# Minibinder variants against adenylyl-sulfate kinase

Target, adenylyl-sulfate kinase: MLVSLSGLPGVGKTTLARKLAALTPAVHLRVDSVETALKRSILCIHPAEDAGYLALAAIAEDNLLLGLDVIADTVNPVGVSRELWTKTASNGAAHLLNVEVICSDKALHRKRVETRVSDINGLVVPNWHKVSKRTFEPWQCDRLIVDTALNSVDECAIMIAKEMDRLRFVAQ

Starting binder: GEREELTRKVEALTRAVEEAAKNPLTQKQAVYFMKEVTRLRLKAVDLGDRENMEILREVRRMVKEGYAEPDDDYNIFQ

Here is the predicted structure of the unmutated complex.
Amino acid sequence: MLVSLSGLPGVGKTTLARKLAALTPAVHLRVDSVETALKRSILCIHPAEDAGYLALAAIAEDNLLLGLDVIADTVNPVGVSRELWTKTASNGAAHLLNVEVICSDKALHRKRVETRVSDINGLVVPNWHKVSKRTFEPWQCDRLIVDTALNSVDECAIMIAKEMDRLRFVAQ
Amino acid sequence: GEREELTRKVEALTRAVEEAAKNPLTQKQAVYFMKEVTRLRLKAVDLGDRENMEILREVRRMVKEGYAEPDDDYNIFQ
Repeated sequence: MLVSLSGLPGVGKTTLARKLAALTPAVHLRVDSVETALKRSILCIHPAEDAGYLALAAIAEDNLLLGLDVIADTVNPVGVSRELWTKTASNGAAHLLNVEVICSDKALHRKRVETRVSDINGLVVPNWHKVSKRTFEPWQCDRLIVDTALNSVDECAIMIAKEMDRLRFVAQ
Repeated sequence: GEREELTRKVEALTRAVEEAAKNPLTQKQAVYFMKEVTRLRLKAVDLGDRENMEILREVRRMVKEGYAEPDDDYNIFQ
């Protein structure tokens, strides 16, 4: 199964992705890791544009074809990136679960963005102004919504894992 | 067929970008054009359409050069 995360920086996607990956288990694919490596490479790729997403999709497909669950941990802000994950799941012969991760408490979200320290060497995290101004297209199709302002990250991970199990059972 | 439809869409996008880039592109225009370039390029790759892949690289370049944003880190995927 492919779990496609979607959410602005600072909503808690990566913390959630790590907990979910440990719980299932699943392969955690983080676009920030790949894009930071591309920037640090001798090719000095920056901005990455779609390159990190395409690299993640290729790795995801390989792991899905092995029967492994995969979590795509990206902002996933636009239709073209969301379409990429739909195609990736199809190519991997796997179900797709779209998960929108929000933080409905704006003050809490701002605090998380302003106090965030990156665990990736060389990654510059965006400030609140950049996060609040980002293009993030409203979702037009089915997705599970989890709100890290209303539930702990552990509770959110359990909600996602339960939906993964439901989709696997129903697909019979 | 699908390659003929792709070529029509690529030609239409090229004309739209050329016309819009006569003035500095707005953020809304740049986002729209970059989404379309990305979508069509992925289709061209799927079809093995190398000519349209290269045309779309040039269209991408036109969009990027036409957009005068002070923040060089512009990226619709982030």

Nothing here is measured in a lab: all structures and outcomes are computed predictions.

## p.Met62Glu

Q: The starting binder is the first template, the design against which variants are compared. Its Met62, in helix 3, has no lasting contact with the target. What does glutamate do there?

A: Predicted affinity stays about the same, and the template is kept. Glu62 finds no partner either, which probably explains the indifference.

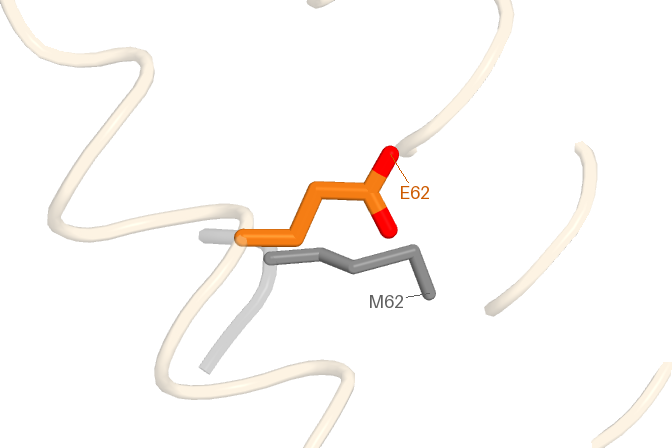
Close-up of p.Met62Glu, with the old side chain gray and the new one orange; target residues, blue in other close-ups, are too distant to appear. Only one of the repeated predictions is pictured each time, with dashes for its possible hydrogen bonds; the text goes by what most predictions agree on, which may be fewer bonds.

## p.Phe77Leu

Q: Phe77, in the binder's tail loop, nestles among target Glu49, Asp50, Tyr53, Val80 and Ser81, and its backbone hydrogen-bonds to Tyr53. How does leucine compare?

A: Predicted binding is far weaker, so Phe77 stays. The variant cannot be placed reliably on the target. A smaller, branched side chain probably fills this pocket less well than a flat ring.

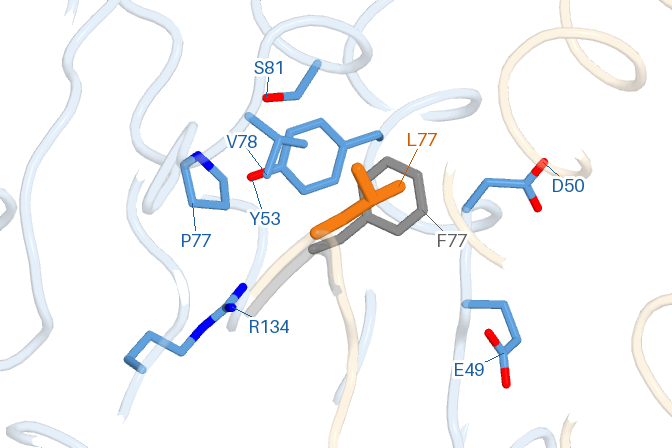
p.Phe77Leu with target residues including Glu49, Asp50, Tyr53 and Ser81.

## p.Asn75Arg

Q: Binder Asn75, also in the tail, rests against target Glu49. What follows when it becomes arginine?

A: Predicted affinity decreases, and the mutation is dropped. The new contacts are uncertain. Although a positive charge might seem to suit Glu49, arginine may be too long for this spot.

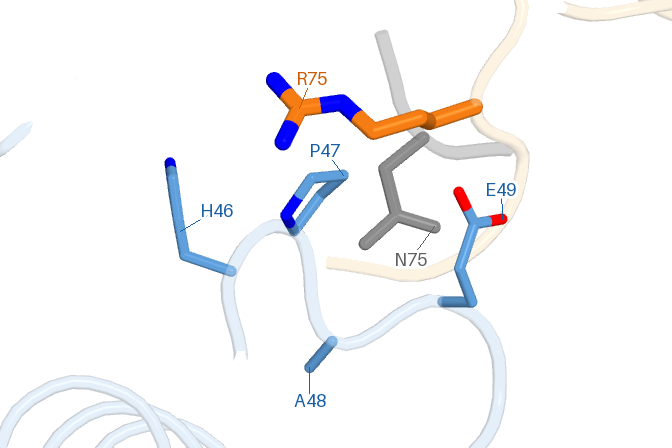
p.Asn75Arg beside target His46, Pro47, Ala48 and Glu49.

## p.Lys35Leu

Q: Lys35, in binder helix 2, lies against target Val78 and Glu137 and forms a salt bridge with the latter. What happens with leucine?

A: Predicted binding is essentially unchanged, and the template stands. Leu35 touches only Val78, and the salt bridge from binder Arg39 to target Glu83 also disappears. New packing may compensate: binder Thr38, Arg39 and Phe77 now meet target Asp50, Val80 and Val78, respectively.

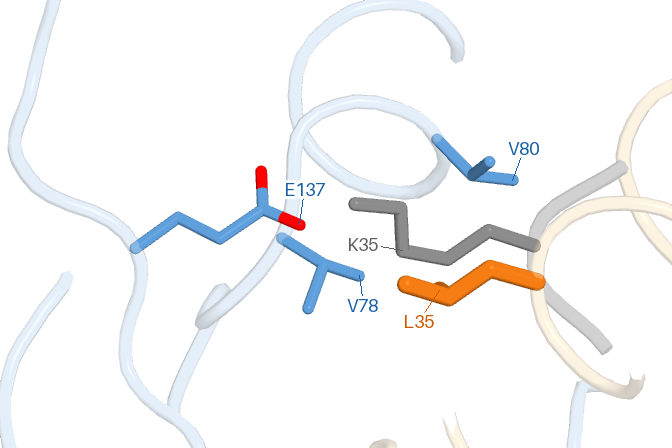
p.Lys35Leu with target Val78, Val80 and Glu137.

## p.Lys35Phe

Q: What if the same lysine, next to target Val78 and Glu137, becomes phenylalanine?

A: This is predicted to weaken binding greatly and is not kept. No dependable model of the complex emerges. Since leucine is tolerated, the likely problem is the rigid, bulky ring more than the lost charge.

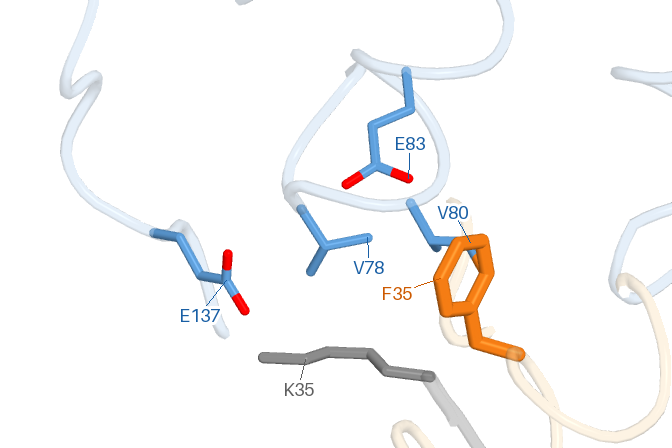
p.Lys35Phe with target Val78, Val80, Glu83 and Glu137.

## p.Gln78Arg

Q: The binder's last residue, Gln78, hydrogen-bonds to target Glu35 and, through its backbone, to target Arg134. How does arginine fare?

A: Predicted affinity holds level, leaving the template as it is. Arg78 loses the Glu35 bond and brings a like charge near Arg134, but keeps the backbone bond. The side chain seems to matter little here.

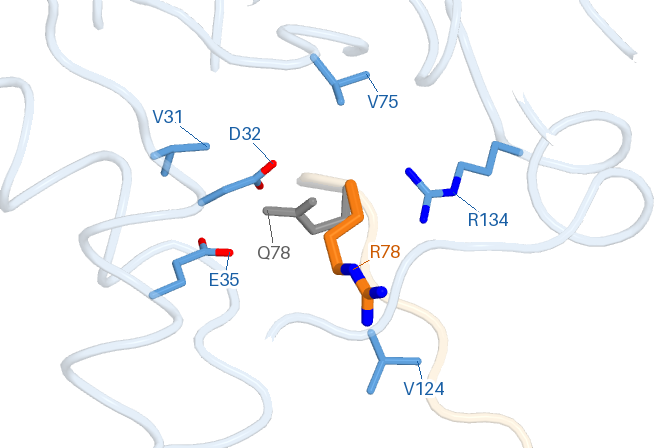
p.Gln78Arg with target residues including Asp32, Glu35 and Arg134.

## p.Phe77Tyr

Q: Tyrosine adds a hydroxyl to binder Phe77, in the target pocket lined by Glu49, Asp50, Tyr53, Val80 and Ser81. What is the effect?

A: Predicted binding is weaker, though the loss is smaller than with leucine, and Phe77 remains. The variant's placement is uncertain. The ring may preserve some fit, while the hydroxyl could be crowded or costly to bury.

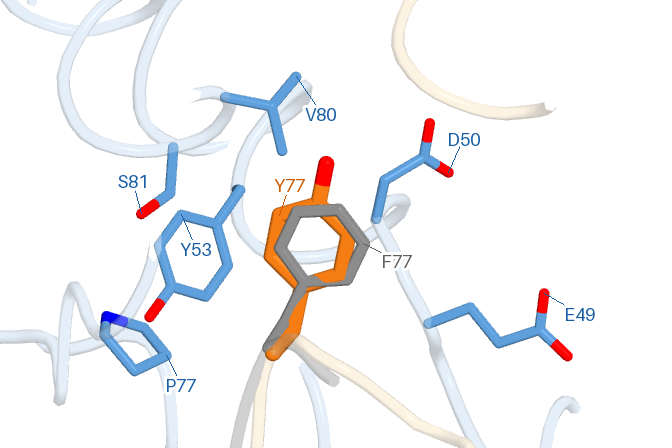
p.Phe77Tyr among target Glu49, Asp50, Tyr53, Pro77, Val80 and Ser81.

## p.Gln78Asn

Q: Binder Gln78 bonds to target Glu35 and Arg134. What comes of shortening it to asparagine?

A: There is no appreciable change in predicted affinity, so glutamine stays. Asn78 keeps both bonds, lies against Glu35 and adds a hydrogen bond to target Asp32. Binder Thr38 also reaches target Asp50, and binder Ile76 gains a backbone bond to Arg134. These extra contacts bring no evident benefit.

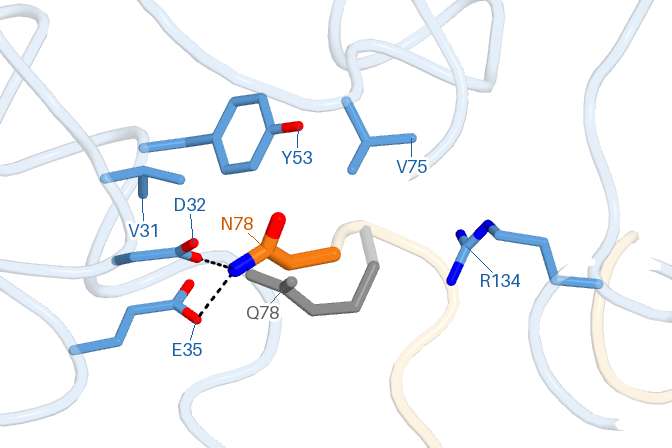
p.Gln78Asn with target residues including Asp32, Glu35 and Arg134.

## p.Asp73Glu

Q: Asp73, in the binder's tail, hydrogen-bonds to target His46. What does the longer glutamate do?

A: Predicted binding is much the same, and the template is retained. Glu73 keeps the bond and also leans against His46, suggesting that either acid can serve.

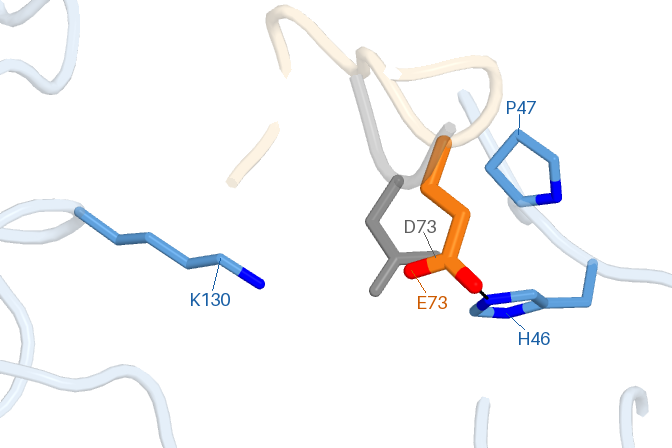
p.Asp73Glu near target His46, Pro47 and Lys130.

## p.Leu42Trp

Q: Leu42, in binder helix 2, touches target Leu54. How does tryptophan compare?

A: Predicted affinity increases greatly, and this variant becomes the template. Trp42 spans target Leu54, Val80 and Leu84 and hydrogen-bonds to target Asp50. Its broad ring probably covers the hydrophobic patch more fully while offering an NH to the acid. That apparently outweighs two losses: the salt bridge from binder Asp46 to target Lys87 and the bond from binder Asp73 to target His46.

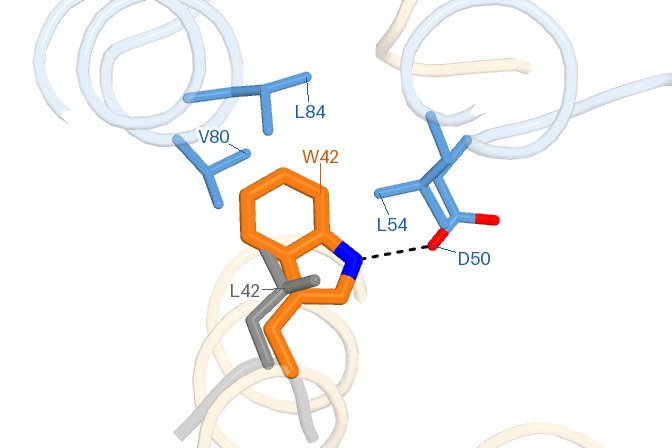
p.Leu42Trp with target Asp50, Leu54, Val80 and Leu84.

## p.Tyr74Phe

Q: Tyr74, in the binder's tail, makes no persistent target contact. What happens when it loses its hydroxyl to become phenylalanine?

A: The mutation is predicted to strengthen binding and joins Trp42 in the template. Phe74 only grazes target Pro47, so the contacts do not explain the gain.

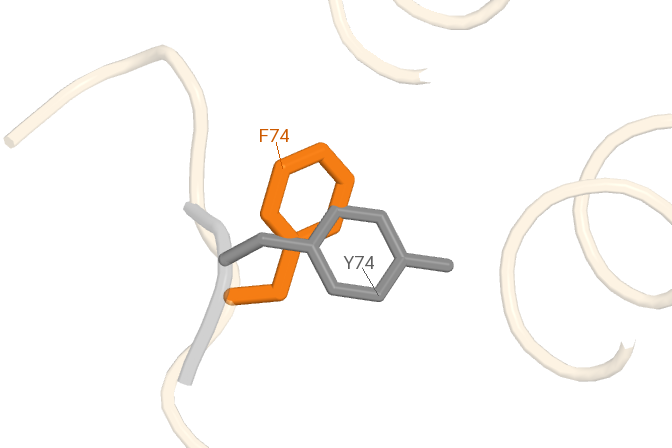
p.Tyr74Phe, with no target residue near enough to be drawn.

## p.Glu69Gly

Q: Glu69, in a binder loop, just brushes target Lys133. What does glycine do there?

A: Predicted affinity decreases sharply, so Glu69 is kept. Gly69 has no stable target contact. Elsewhere, binder Thr38 and Asn75 lose their packing against target Val80 and Glu49, respectively, and a salt bridge with target Lys130 shifts from binder Asp73 to Asp72. Glycine's flexibility may unsettle the loop that positions the tail.

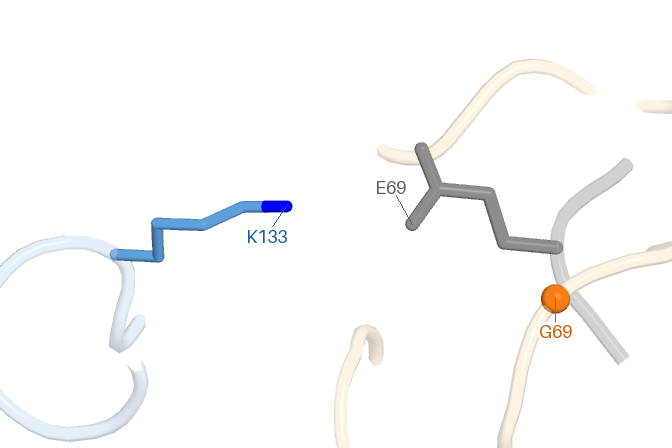
p.Glu69Gly beside target Lys133.

## p.Lys35Gln

Q: Binder Lys35 still touches target Val78 and pairs with target Glu137. How does glutamine fare?

A: Predicted binding is stronger, and the template takes Gln35 alongside Trp42 and Phe74. The new residue sits against target Val78 and Val80, hydrogen-bonding to Glu137 and to the backbone of target Gly79 and Val80. Binder Arg39 also gains contact with Val80. A slim amide probably suits this exposed backbone, to which leucine and phenylalanine side chains cannot hydrogen-bond.

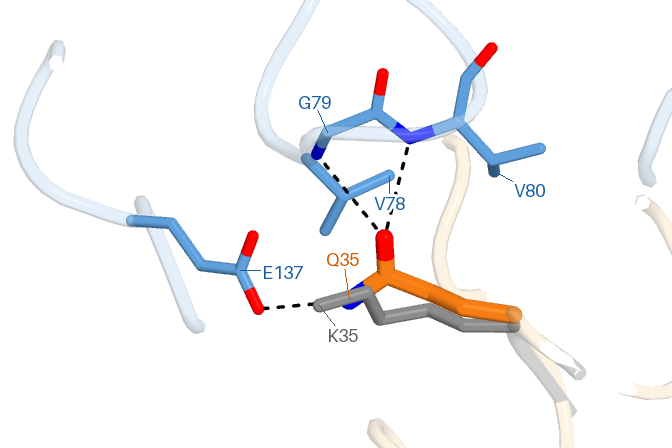
p.Lys35Gln with target Val78, Gly79, Val80 and Glu137.

## p.Asn75Asp

Q: Binder Asn75 lies against target Glu49. What happens with aspartate, similar in size but negative?

A: Predicted affinity hardly moves, and Asn75 stays. Asp75 touches target Pro47 and Glu49 and hydrogen-bonds to the Glu49 backbone. Taken with the arginine variant, this suggests that size matters more here than complementing the target's charge.

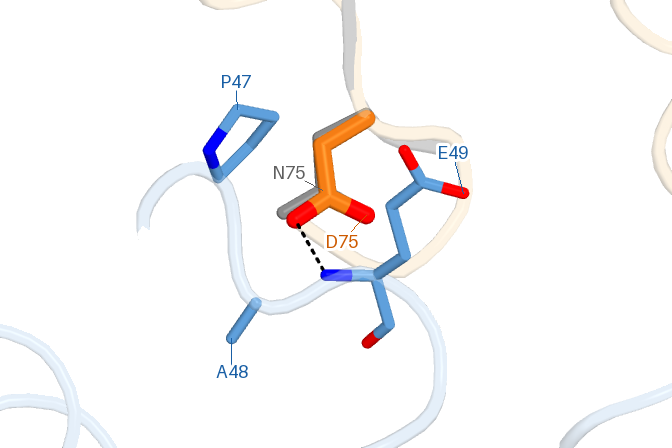
p.Asn75Asp beside target Pro47, Ala48 and Glu49.

## p.Phe77Ser

Q: Binder Phe77 contacts target Glu49, Asp50, Tyr53, Val80 and Ser81. What follows when it becomes serine?

A: The variant is predicted to bind far more weakly and is set aside. Ser77 touches target Val31, Glu35 and Tyr53, with a hydrogen bond to Glu35. Binder Ile76 takes over contacts with Asp50 and Tyr53, and binder Asn75 bonds to the Glu49 backbone. The tail appears to rearrange without making up for the missing ring.

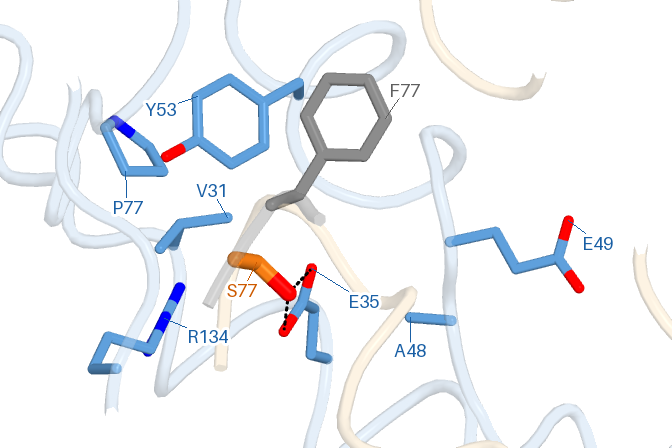
p.Phe77Ser with target residues including Val31, Glu35, Glu49 and Tyr53.

## p.Lys64Arg

Q: Lys64, in binder helix 3, forms a salt bridge with target Glu49. How does arginine compare?

A: Predicted binding is comparable, and the template keeps lysine. Arg64 makes the same salt bridge, so either positive side chain seems adequate.

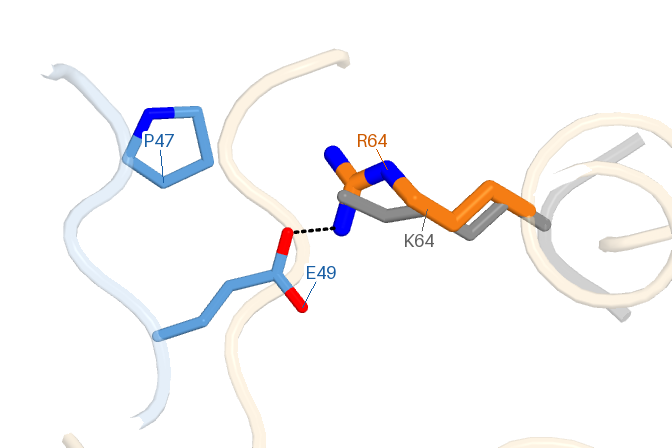
p.Lys64Arg with target Pro47 and Glu49.

## p.Lys35Gln + p.Leu42Trp + p.Tyr74Phe

The best design overall carries these three mutations, and its predicted binding is far stronger than that of the starting binder.

Final binder: GEREELTRKVEALTRAVEEAAKNPLTQKQAVYFMQEVTRLRWKAVDLGDRENMEILREVRRMVKEGYAEPDDDFNIFQ

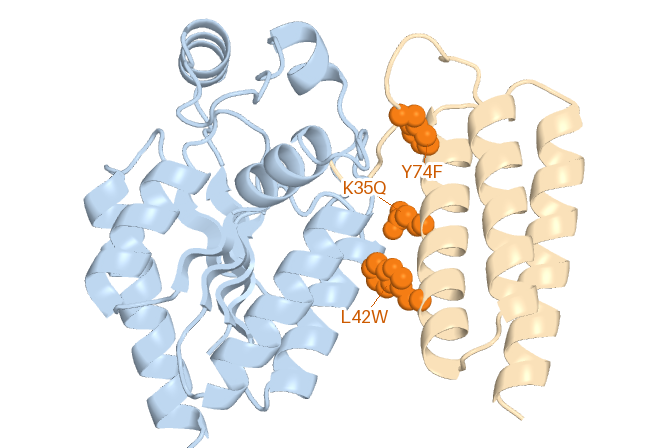
The whole final complex, with the target pale blue, the binder pale orange and the side chains of p.Lys35Gln + p.Leu42Trp + p.Tyr74Phe as orange spheres.

## What this target wants from a binder

The predictions favor an interface carried by binder helix 2 and the tail, each with an aromatic anchor. Position 42 prefers tryptophan, covering target Leu54, Val80 and Leu84 and bonding to Asp50. Position 77 prefers phenylalanine, beside target Tyr53. Glutamine at 35 adds hydrogen bonds to the target backbone, and phenylalanine at 74 is favored for reasons that remain unclear.

In the final model, salt bridges surround these anchors: binder Arg39 pairs with target Glu83, binder Asp46 with target Lys87, and binder Arg60 and Lys64 with target Glu49. Binder positions 62, 64, 73 and 78 tolerate the substitutions tried.

The predictions argue against leucine, tyrosine or serine at binder position 77, a bulky ring at 35, arginine in place of a short polar residue at 75, and glycine at 69, even though that position scarcely reaches the target.